# Reading a Nanobody Interface, One Mutation at a Time

Target, an esterase from *Reticulibacter mediterranei* (possibly one domain of it): MEDFIIEDLRDHVNRTFHAKAGRWAIGGNSMGGYGAMRLGCKYPELFSSIWAHSGVYHQRDELIGVCPDPAEADIYRITEELAESEHKVEIAFDCGMEDYLLEHNRRLHTHMEQVGLTHLYVEYPGDHSWNYWDEHLQEALDQHSRVFARE

Starting binder, a nanobody: QVQLQESGGGLVQPGGSLRLSCAASGFTSSIAAMGWFRQAPGKEREFVAASIERLGKTNYADSVKGRFTISTDNAKNTVYLQMNSLNSGDTAVYYCAADTGYVNPDLRRMEAKYWGQGTQVTVSS

Residues are numbered sequentially along each chain, not by an antibody scheme. Structures and outcomes alike are computed, not measured: every verdict here rests on predicted interface scores, and whether any design binds is unknown.

The target site combines a strand surface, including Trp51, Leu120, Tyr121, Val122 and Tyr124, with charged residues such as Glu90, Glu113, Glu123, Glu139 and Arg146. In the starting model, the binder's CDR2 brings Arg54, Leu55 and Lys57 to this surface. Its CDR3 lays Tyr102, Val103 and Pro105 along the target's strands, while Lys113 forms a salt bridge with target Glu113. Each trial alters the parent sequence, meaning the best design so far.

## Trial 1: S30N + M110A

Q: In CDR1, Ser30 packs on target Thr118. In CDR3, Met110 has no steady target contact. What happens when they become asparagine and alanine?

A: The pair is predicted to be tolerated, with no real change, and the parent sequence stays. Asn30 still packs on Thr118, and Ala110 touches nothing steadily. Similar contacts probably explain the similar result.

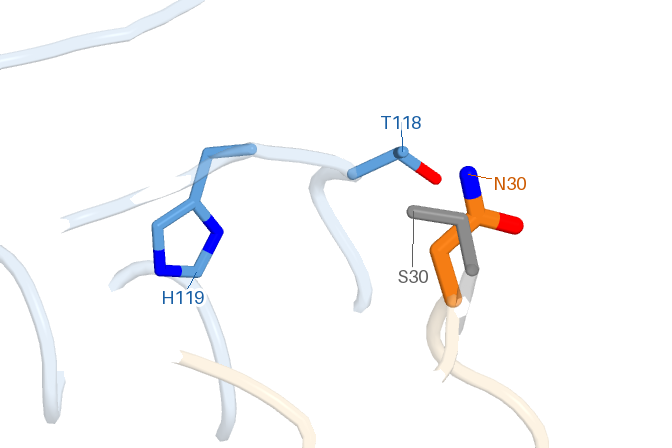
Close-up of S30N near target Thr118 and His119, with the old side chain gray, the new one orange and the target's residues blue. Only one of the repeated predictions is pictured each time, with dashes for its possible hydrogen bonds; the discussion ignores those that don't recur across predictions.

## Trial 2: R54A + T100S + K113R

Q: CDR2 Arg54 packs on target Glu90 and Leu120, forms a salt bridge with Glu90, and hydrogen-bonds to Gln143 and the backbone of Ile91. Its own backbone bonds to Arg146. In CDR3, Thr100 lightly meets His109 and Glu113, and Lys113 pairs with Glu113. Can all three change?

A: The trio is predicted to be damaging, so the parent sequence is kept. The new side chains have no reliable modelled placement. Alanine's lack of charge probably matters, since it cannot replace the salt bridge to Glu90, but the trial does not isolate it.

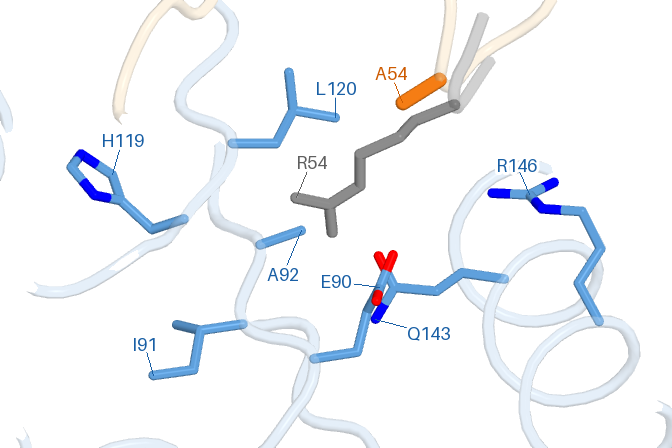
Close-up of R54A with target residues including Glu90, Leu120, Gln143 and Arg146.

## Trial 3: R54A + P105R + K113F

Q: Arg54 and Lys113 hold the polar contacts just described, while CDR3 Pro105 packs on target Glu123 and Tyr124. What if alanine, arginine and phenylalanine take their places?

A: This combination underperforms in silico by a large margin and is dropped. Its contacts cannot be read with confidence. Two positive charges that face target glutamates are gone, a likely part of the loss; the share due to P105R is unknown.

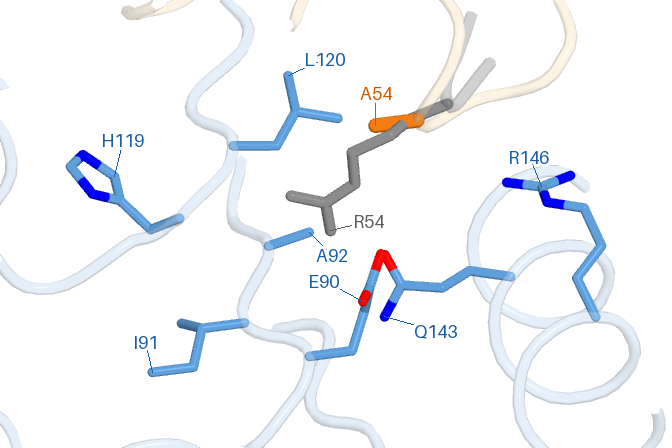
Close-up of R54A beside target Glu90, Ile91, Leu120 and Gln143.

## Trial 4: A32V + G101H + Y102M + V103W

Q: CDR1 Ala32 grazes target Leu120. In CDR3, Gly101 and Val103 form backbone hydrogen bonds with Tyr121; Val103 also packs on Leu120 and Val122, and Tyr102 on His109, Tyr121 and Glu123. Does this stretch accept bulkier or different side chains?

A: The set is inferior by the score, and the parent sequence stands. No trustworthy new contacts are available. Larger residues at 101 and 103 may crowd a closely apposed strand, though any of the four could be responsible.

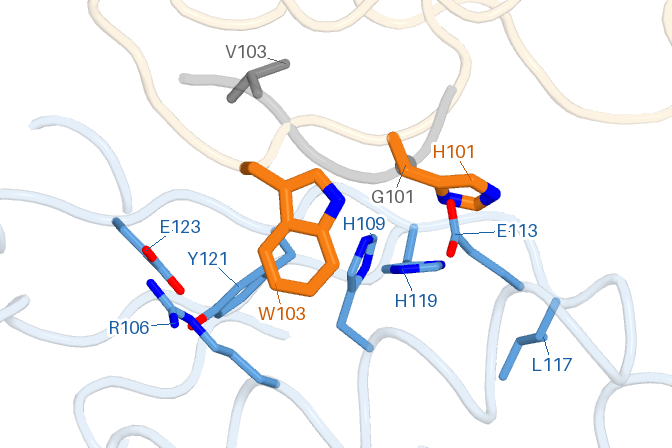
Close-up of G101H and V103W near target His109, Glu113, Tyr121 and Glu123.

## Trial 5: S29R + T100I

Q: CDR1 Ser29 has no steady target contact, and CDR3 Thr100 only lightly meets His109 and Glu113. Is there room for a long, charged arginine and a greasy isoleucine?

A: A predicted loss follows, and neither mutation is carried forward. The model does not place the new residues dependably, so the contacts offer no explanation. One possibility is that isoleucine, being nonpolar, suits the neighborhood of charged Glu113 less well than threonine.

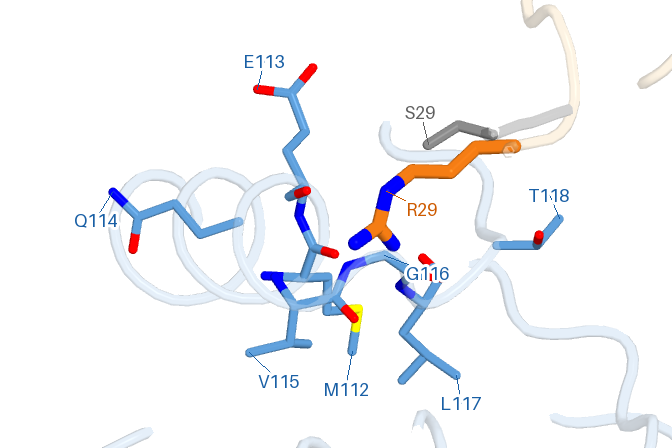
Close-up of S29R, laid onto the earlier design's pose, near target residues Met112 through Thr118.

## Trial 6: R54A + K57R + T100S

Q: Arg54 anchors to Glu90 and its neighbors. CDR2 Lys57 hydrogen-bonds to target Tyr124 and forms a salt bridge with Glu139, while Thr100 sits lightly by His109 and Glu113. What follows when all three are replaced?

A: The design is predicted to be severely damaged, and the parent sequence remains. The replacements lack a dependable pose. K57R preserves positive charge, so losing Arg54's charge is the likelier problem, though not a proven one.

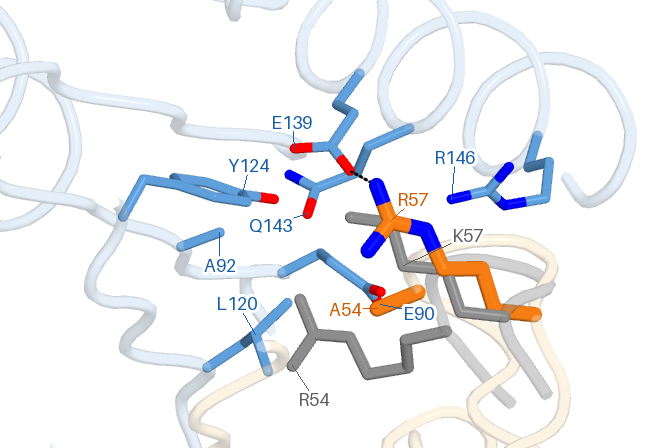
Close-up of R54A and K57R with target Glu90, Tyr124, Glu139 and Gln143.

## Trial 7: A33V + P105V

Q: CDR1 Ala33 makes no steady target contact, whereas CDR3 Pro105 packs on Glu123 and Tyr124. Can valine serve at both positions?

A: The pair outperforms the parent sequence in silico, so both valines are carried forward. Val105 packs on Tyr124 and gains a backbone hydrogen bond with Glu123, while Val103 loses its packing on Leu120. Valine's backbone is freer to hydrogen-bond than proline's, which may help; A33V's contribution is unresolved.

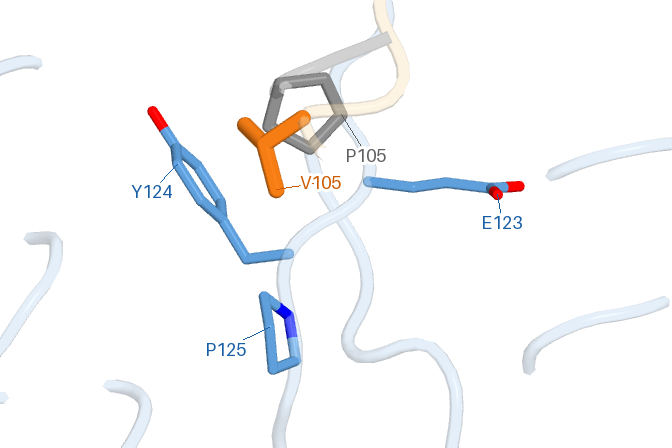
Close-up of P105V beside target Glu123, Tyr124 and Pro125.

## Trial 8: R54L + T100K + K113R

Q: Arg54 still pairs with Glu90 and bonds to Gln143. Thr100 now hydrogen-bonds to Glu113, which also pairs with Lys113. Could leucine, lysine and arginine do these jobs?

A: By the score, the answer is a large predicted loss, and the parent sequence holds. The new contacts are too uncertain to interpret. Leucine can be greasy but not charged, so it probably cannot satisfy Glu90; the other two mutations remain possible contributors.

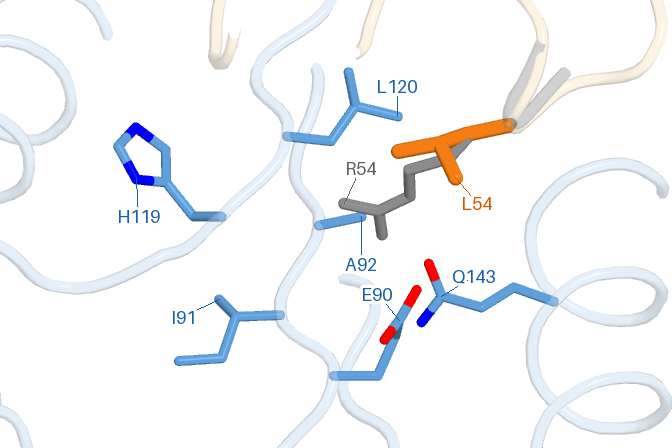
Close-up of R54L with target Glu90, Ile91, Leu120 and Gln143.

## Trial 9: S30N + Y102F

Q: Ser30 lightly meets Thr118 and His119. Tyr102 packs on His109, Tyr121 and Glu123 and hydrogen-bonds to Glu123. What does adding an amide at 30 while removing a hydroxyl at 102 do?

A: Together they are predicted to be damaging, and neither is kept. Asn30 packs on Thr118, and Phe102 retains all three packing partners but loses the hydrogen bond. That lost polar contact is a plausible cause, not an isolated one.

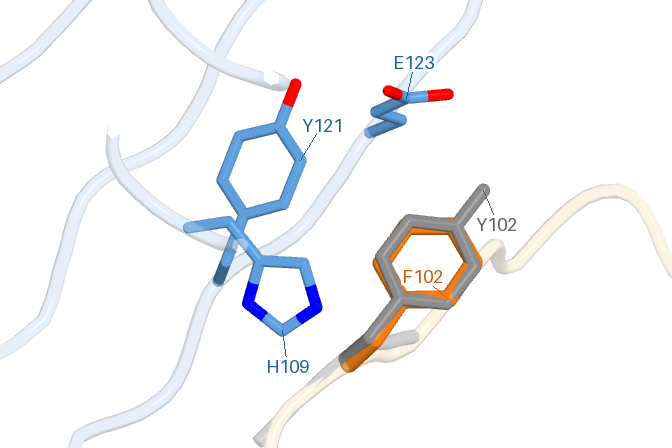
Close-up of Y102F against target His109, Tyr121 and Glu123.

## Trial 10: K57R + Y102F + N104P

Q: Lys57 forms a salt bridge with Glu139. Tyr102 packs on His109, Tyr121 and Glu123, and both it and Asn104 hydrogen-bond to Glu123. Can the interface spare these polar contacts?

A: The trio is superior by the score and becomes the parent sequence. Arg57 packs on Tyr124, Phe102 keeps its packing, and Pro104 only grazes Glu123. Val105 gains Met97 but loses its backbone bond with Glu123. Added nonpolar packing may compensate, though no single mutation earns the credit.

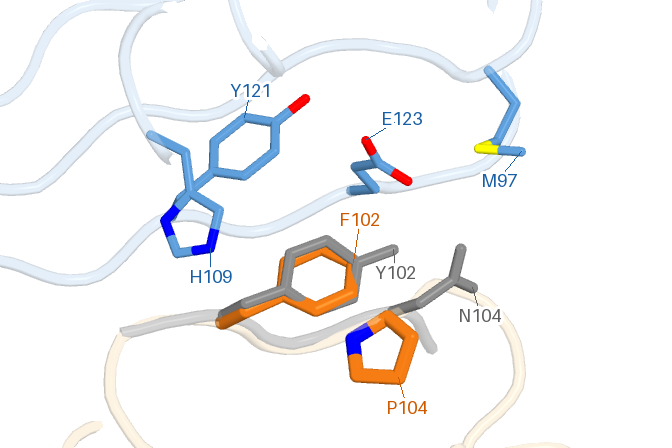
Close-up of Y102F and N104P near target Met97, His109, Tyr121 and Glu123.

## Trial 11: T28Y + S29W + S30N + F102Y

Q: In CDR1, Thr28 and Ser29 lack steady target contacts, and Ser30 lightly meets Thr118 and His119. Phe102 packs on His109, Tyr121 and Glu123. What do larger CDR1 residues and a restored tyrosine bring?

A: A predicted gain, and all four mutations are carried forward. Tyr28 packs on Thr118, and Tyr102 regains its hydrogen bond to Glu123; Trp29 and Asn30 make no steady contact. Arg54 loses some contacts, and Leu55 trades Trp51 for Val122. Tyr28's larger aromatic surface may help.

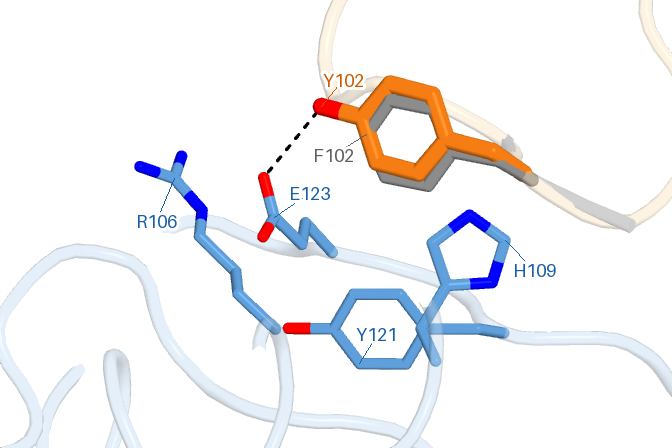
Close-up of F102Y with target Arg106, His109, Tyr121 and Glu123.

## Trial 12: I31D + V103L + K113R

Q: CDR1 Ile31 lightly touches Thr118, His119 and Leu120. Val103 packs on Val122 and forms backbone bonds with Tyr121 and Glu123, while Lys113 pairs with Glu113. Will aspartate, leucine and arginine fit?

A: They are predicted to be strongly damaging, leaving the parent sequence unchanged. None of the three has a firm modelled placement. A charged aspartate probably suits the area around nonpolar Leu120 poorly, but the loss cannot be divided among the mutations.

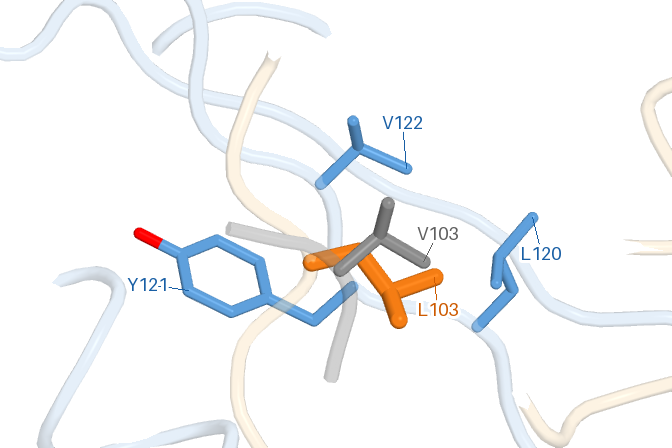
Close-up of V103L beside target Leu120, Tyr121 and Val122.

## Trial 13: Y28T + R57K + V105G + A112G

Q: Tyr28 packs on Thr118, Arg57 lightly meets Val122 and Tyr124, and Val105 packs on Met97, Glu123, Tyr124 and Pro125. Ala112 has no steady contact. What if these side chains shrink or change?

A: The set underperforms the parent sequence and is discarded. Lys57 recovers its hydrogen bond to Tyr124 and salt bridge with Glu139, yet Thr28 loses its contact, and Gly105 keeps only a backbone bond with Glu123. Lost side-chain packing probably outweighs the recovered polar contacts.

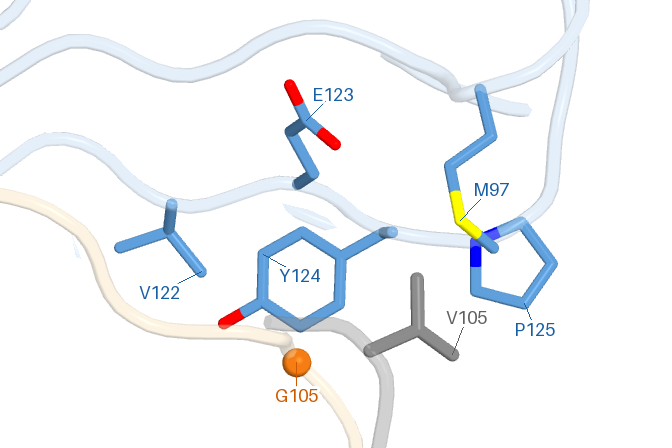
Close-up of V105G near target Met97, Glu123, Tyr124 and Pro125.

## Trial 14: E53L + P104Y + V105G

Q: CDR2 Glu53 makes no steady contact, Pro104 grazes Glu123, and Val105 packs on Met97, Glu123, Tyr124 and Pro125. Can a tyrosine at 104 make up for a glycine at 105?

A: The design is far inferior by the score, and the parent sequence survives. Tyr104 reaches Met97 and Arg54 gains contacts with Glu90 and Ile91, but Val105's packing and Lys113's salt bridge disappear. Glycine's missing side chain is a likely contributor.

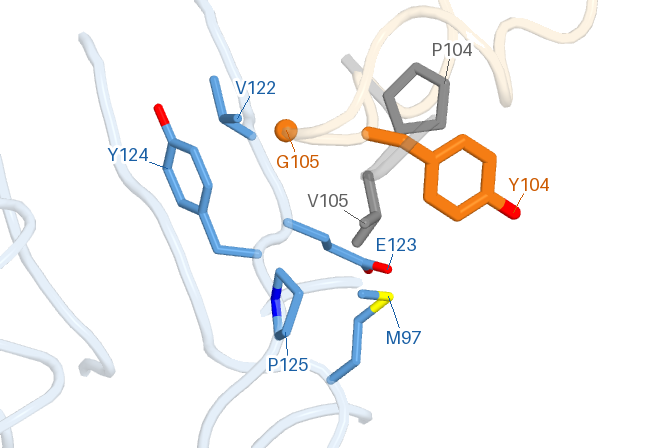
Close-up of V105G and P104Y with target Met97, Glu123, Tyr124 and Pro125.

## Trial 15: R54N + P104H + K113Y

Q: Arg54 pairs with Glu90 but also packs on Arg146, a nearby like charge. Pro104 grazes Glu123, and Lys113 pairs with Glu113. Would neutral asparagine at 54 ease the repulsion, alongside histidine and tyrosine?

A: A large loss is predicted, so nothing carries forward. The modelled contacts are unreliable. Asparagine removes the clash of charges but also the attraction to Glu90, which probably matters more.

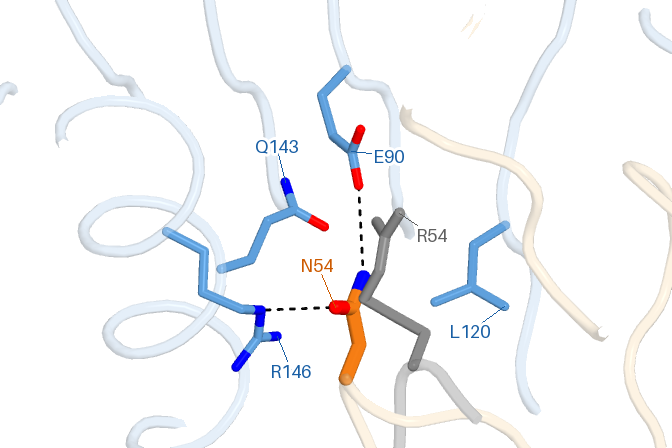
Close-up of R54N among target Glu90, Leu120, Gln143 and Arg146.

## Trial 16: Y28T + E53I + R57I

Q: Tyr28 packs on Thr118, Glu53 has no steady partner, and Arg57 lightly meets Val122 and Tyr124. Do threonine and two isoleucines serve as well?

A: The trio is predicted to be highly damaging and is rejected. Thr28 loses its contact, Ile53 finds none, and Ile57 only brushes Tyr124 and Glu139. Removing positive charge near Glu139 may hurt, but the mutations are not separated.

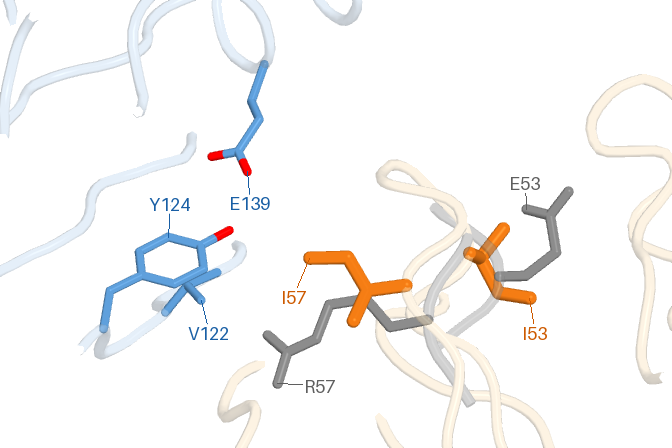
Close-up of R57I and E53I near target Val122, Tyr124 and Glu139.

## Trial 17: E53I + D99N + Y102F

Q: Glu53 has no steady contact, and CDR3 Asp99 lies near the like charge of Glu113. Tyr102 packs on His109, Tyr121 and Glu123 and hydrogen-bonds to Glu123. What if all three lose their polar or charged character to some degree?

A: The combination is predicted to be advantageous and becomes the parent sequence. Asn99 no longer sets a negative charge near Glu113, a plausible benefit. Phe102 keeps Tyr121 and Glu123, Ile31 now packs on Thr118 and Leu120, and Ile53 still lacks a steady contact.

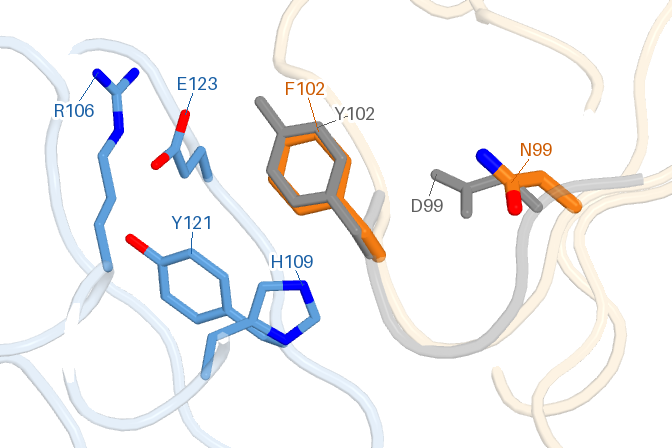
Close-up of Y102F and D99N near target Arg106, His109, Tyr121 and Glu123.

## Trial 18: I53E + F102Y + V105I

Q: Ile53 touches nothing steadily, Phe102 packs on Tyr121 and Glu123, and Val105 packs on Met97, Glu123, Tyr124 and Pro125. Can glutamate, tyrosine and a slightly larger isoleucine replace them?

A: The trio falls far behind in silico, and the parent sequence stays. Tyr102 regains His109 and its bond to Glu123, and Asn30 gains polar contacts, but Ile105 loses Glu123 while Tyr28 and Ile31 lose their packing. That lost CDR1 packing may outweigh the polar gains.

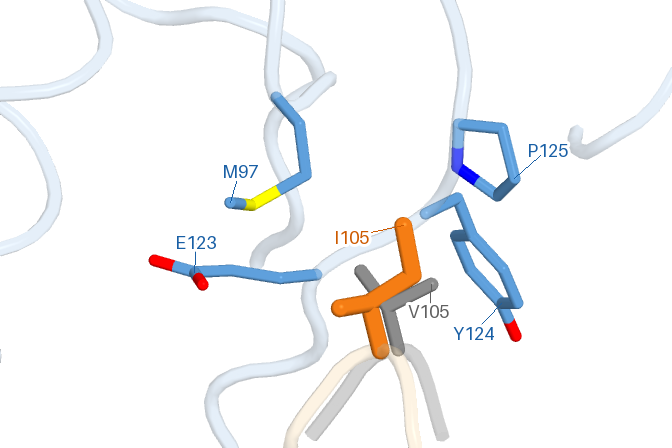
Close-up of V105I against target Met97, Glu123, Tyr124 and Pro125.

## The best design

The best design is the parent sequence from Trial 17, predicted to be far better than the start: QVQLQESGGGLVQPGGSLRLSCAASGFYWNIAVMGWFRQAPGKEREFVAASIIRLGRTNYADSVKGRFTISTDNAKNTVYLQMNSLNSGDTAVYYCAANTGFVPVDLRRMEAKYWGQGTQVTVSS

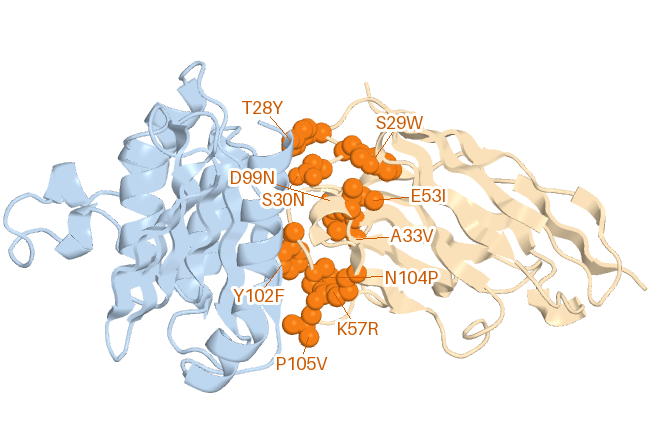
The whole complex, with the target pale blue, the binder pale orange, and side chains that differ from the start shown as orange spheres.

## What this target wants from a binder

The predictions favor a long, positively charged arginine at 54, facing Glu90 and Gln143. Alanine, leucine and asparagine all appear in losing sets, though never alone. At 57, a positive charge near Tyr124 and Glu139 looks useful; arginine is in the best design, but its edge over lysine is unproven.

In CDR3, small Gly101 and Val103 support backbone pairing with the target's strand, and bulkier replacements appear only in losing sets. Position 102 favors an aromatic ring. Phenylalanine and tyrosine each occur in both winning and losing sets, so the hydroxyl's value depends on context or remains hidden. Valine at 105 offers compact nonpolar packing; glycine, arginine and isoleucine all accompany losses.

In CDR1, Tyr28 and Ile31 supply packing near Thr118 and Leu120. Avoid stripping away that surface, or placing negative charge near Glu113 without a compensating contact. Replacing Lys113 also coincides with losses, but its salt bridge is absent from the best model, so its importance is uncertain. Position 53 stays ambiguous, since isoleucine appears in both a gain and a large loss.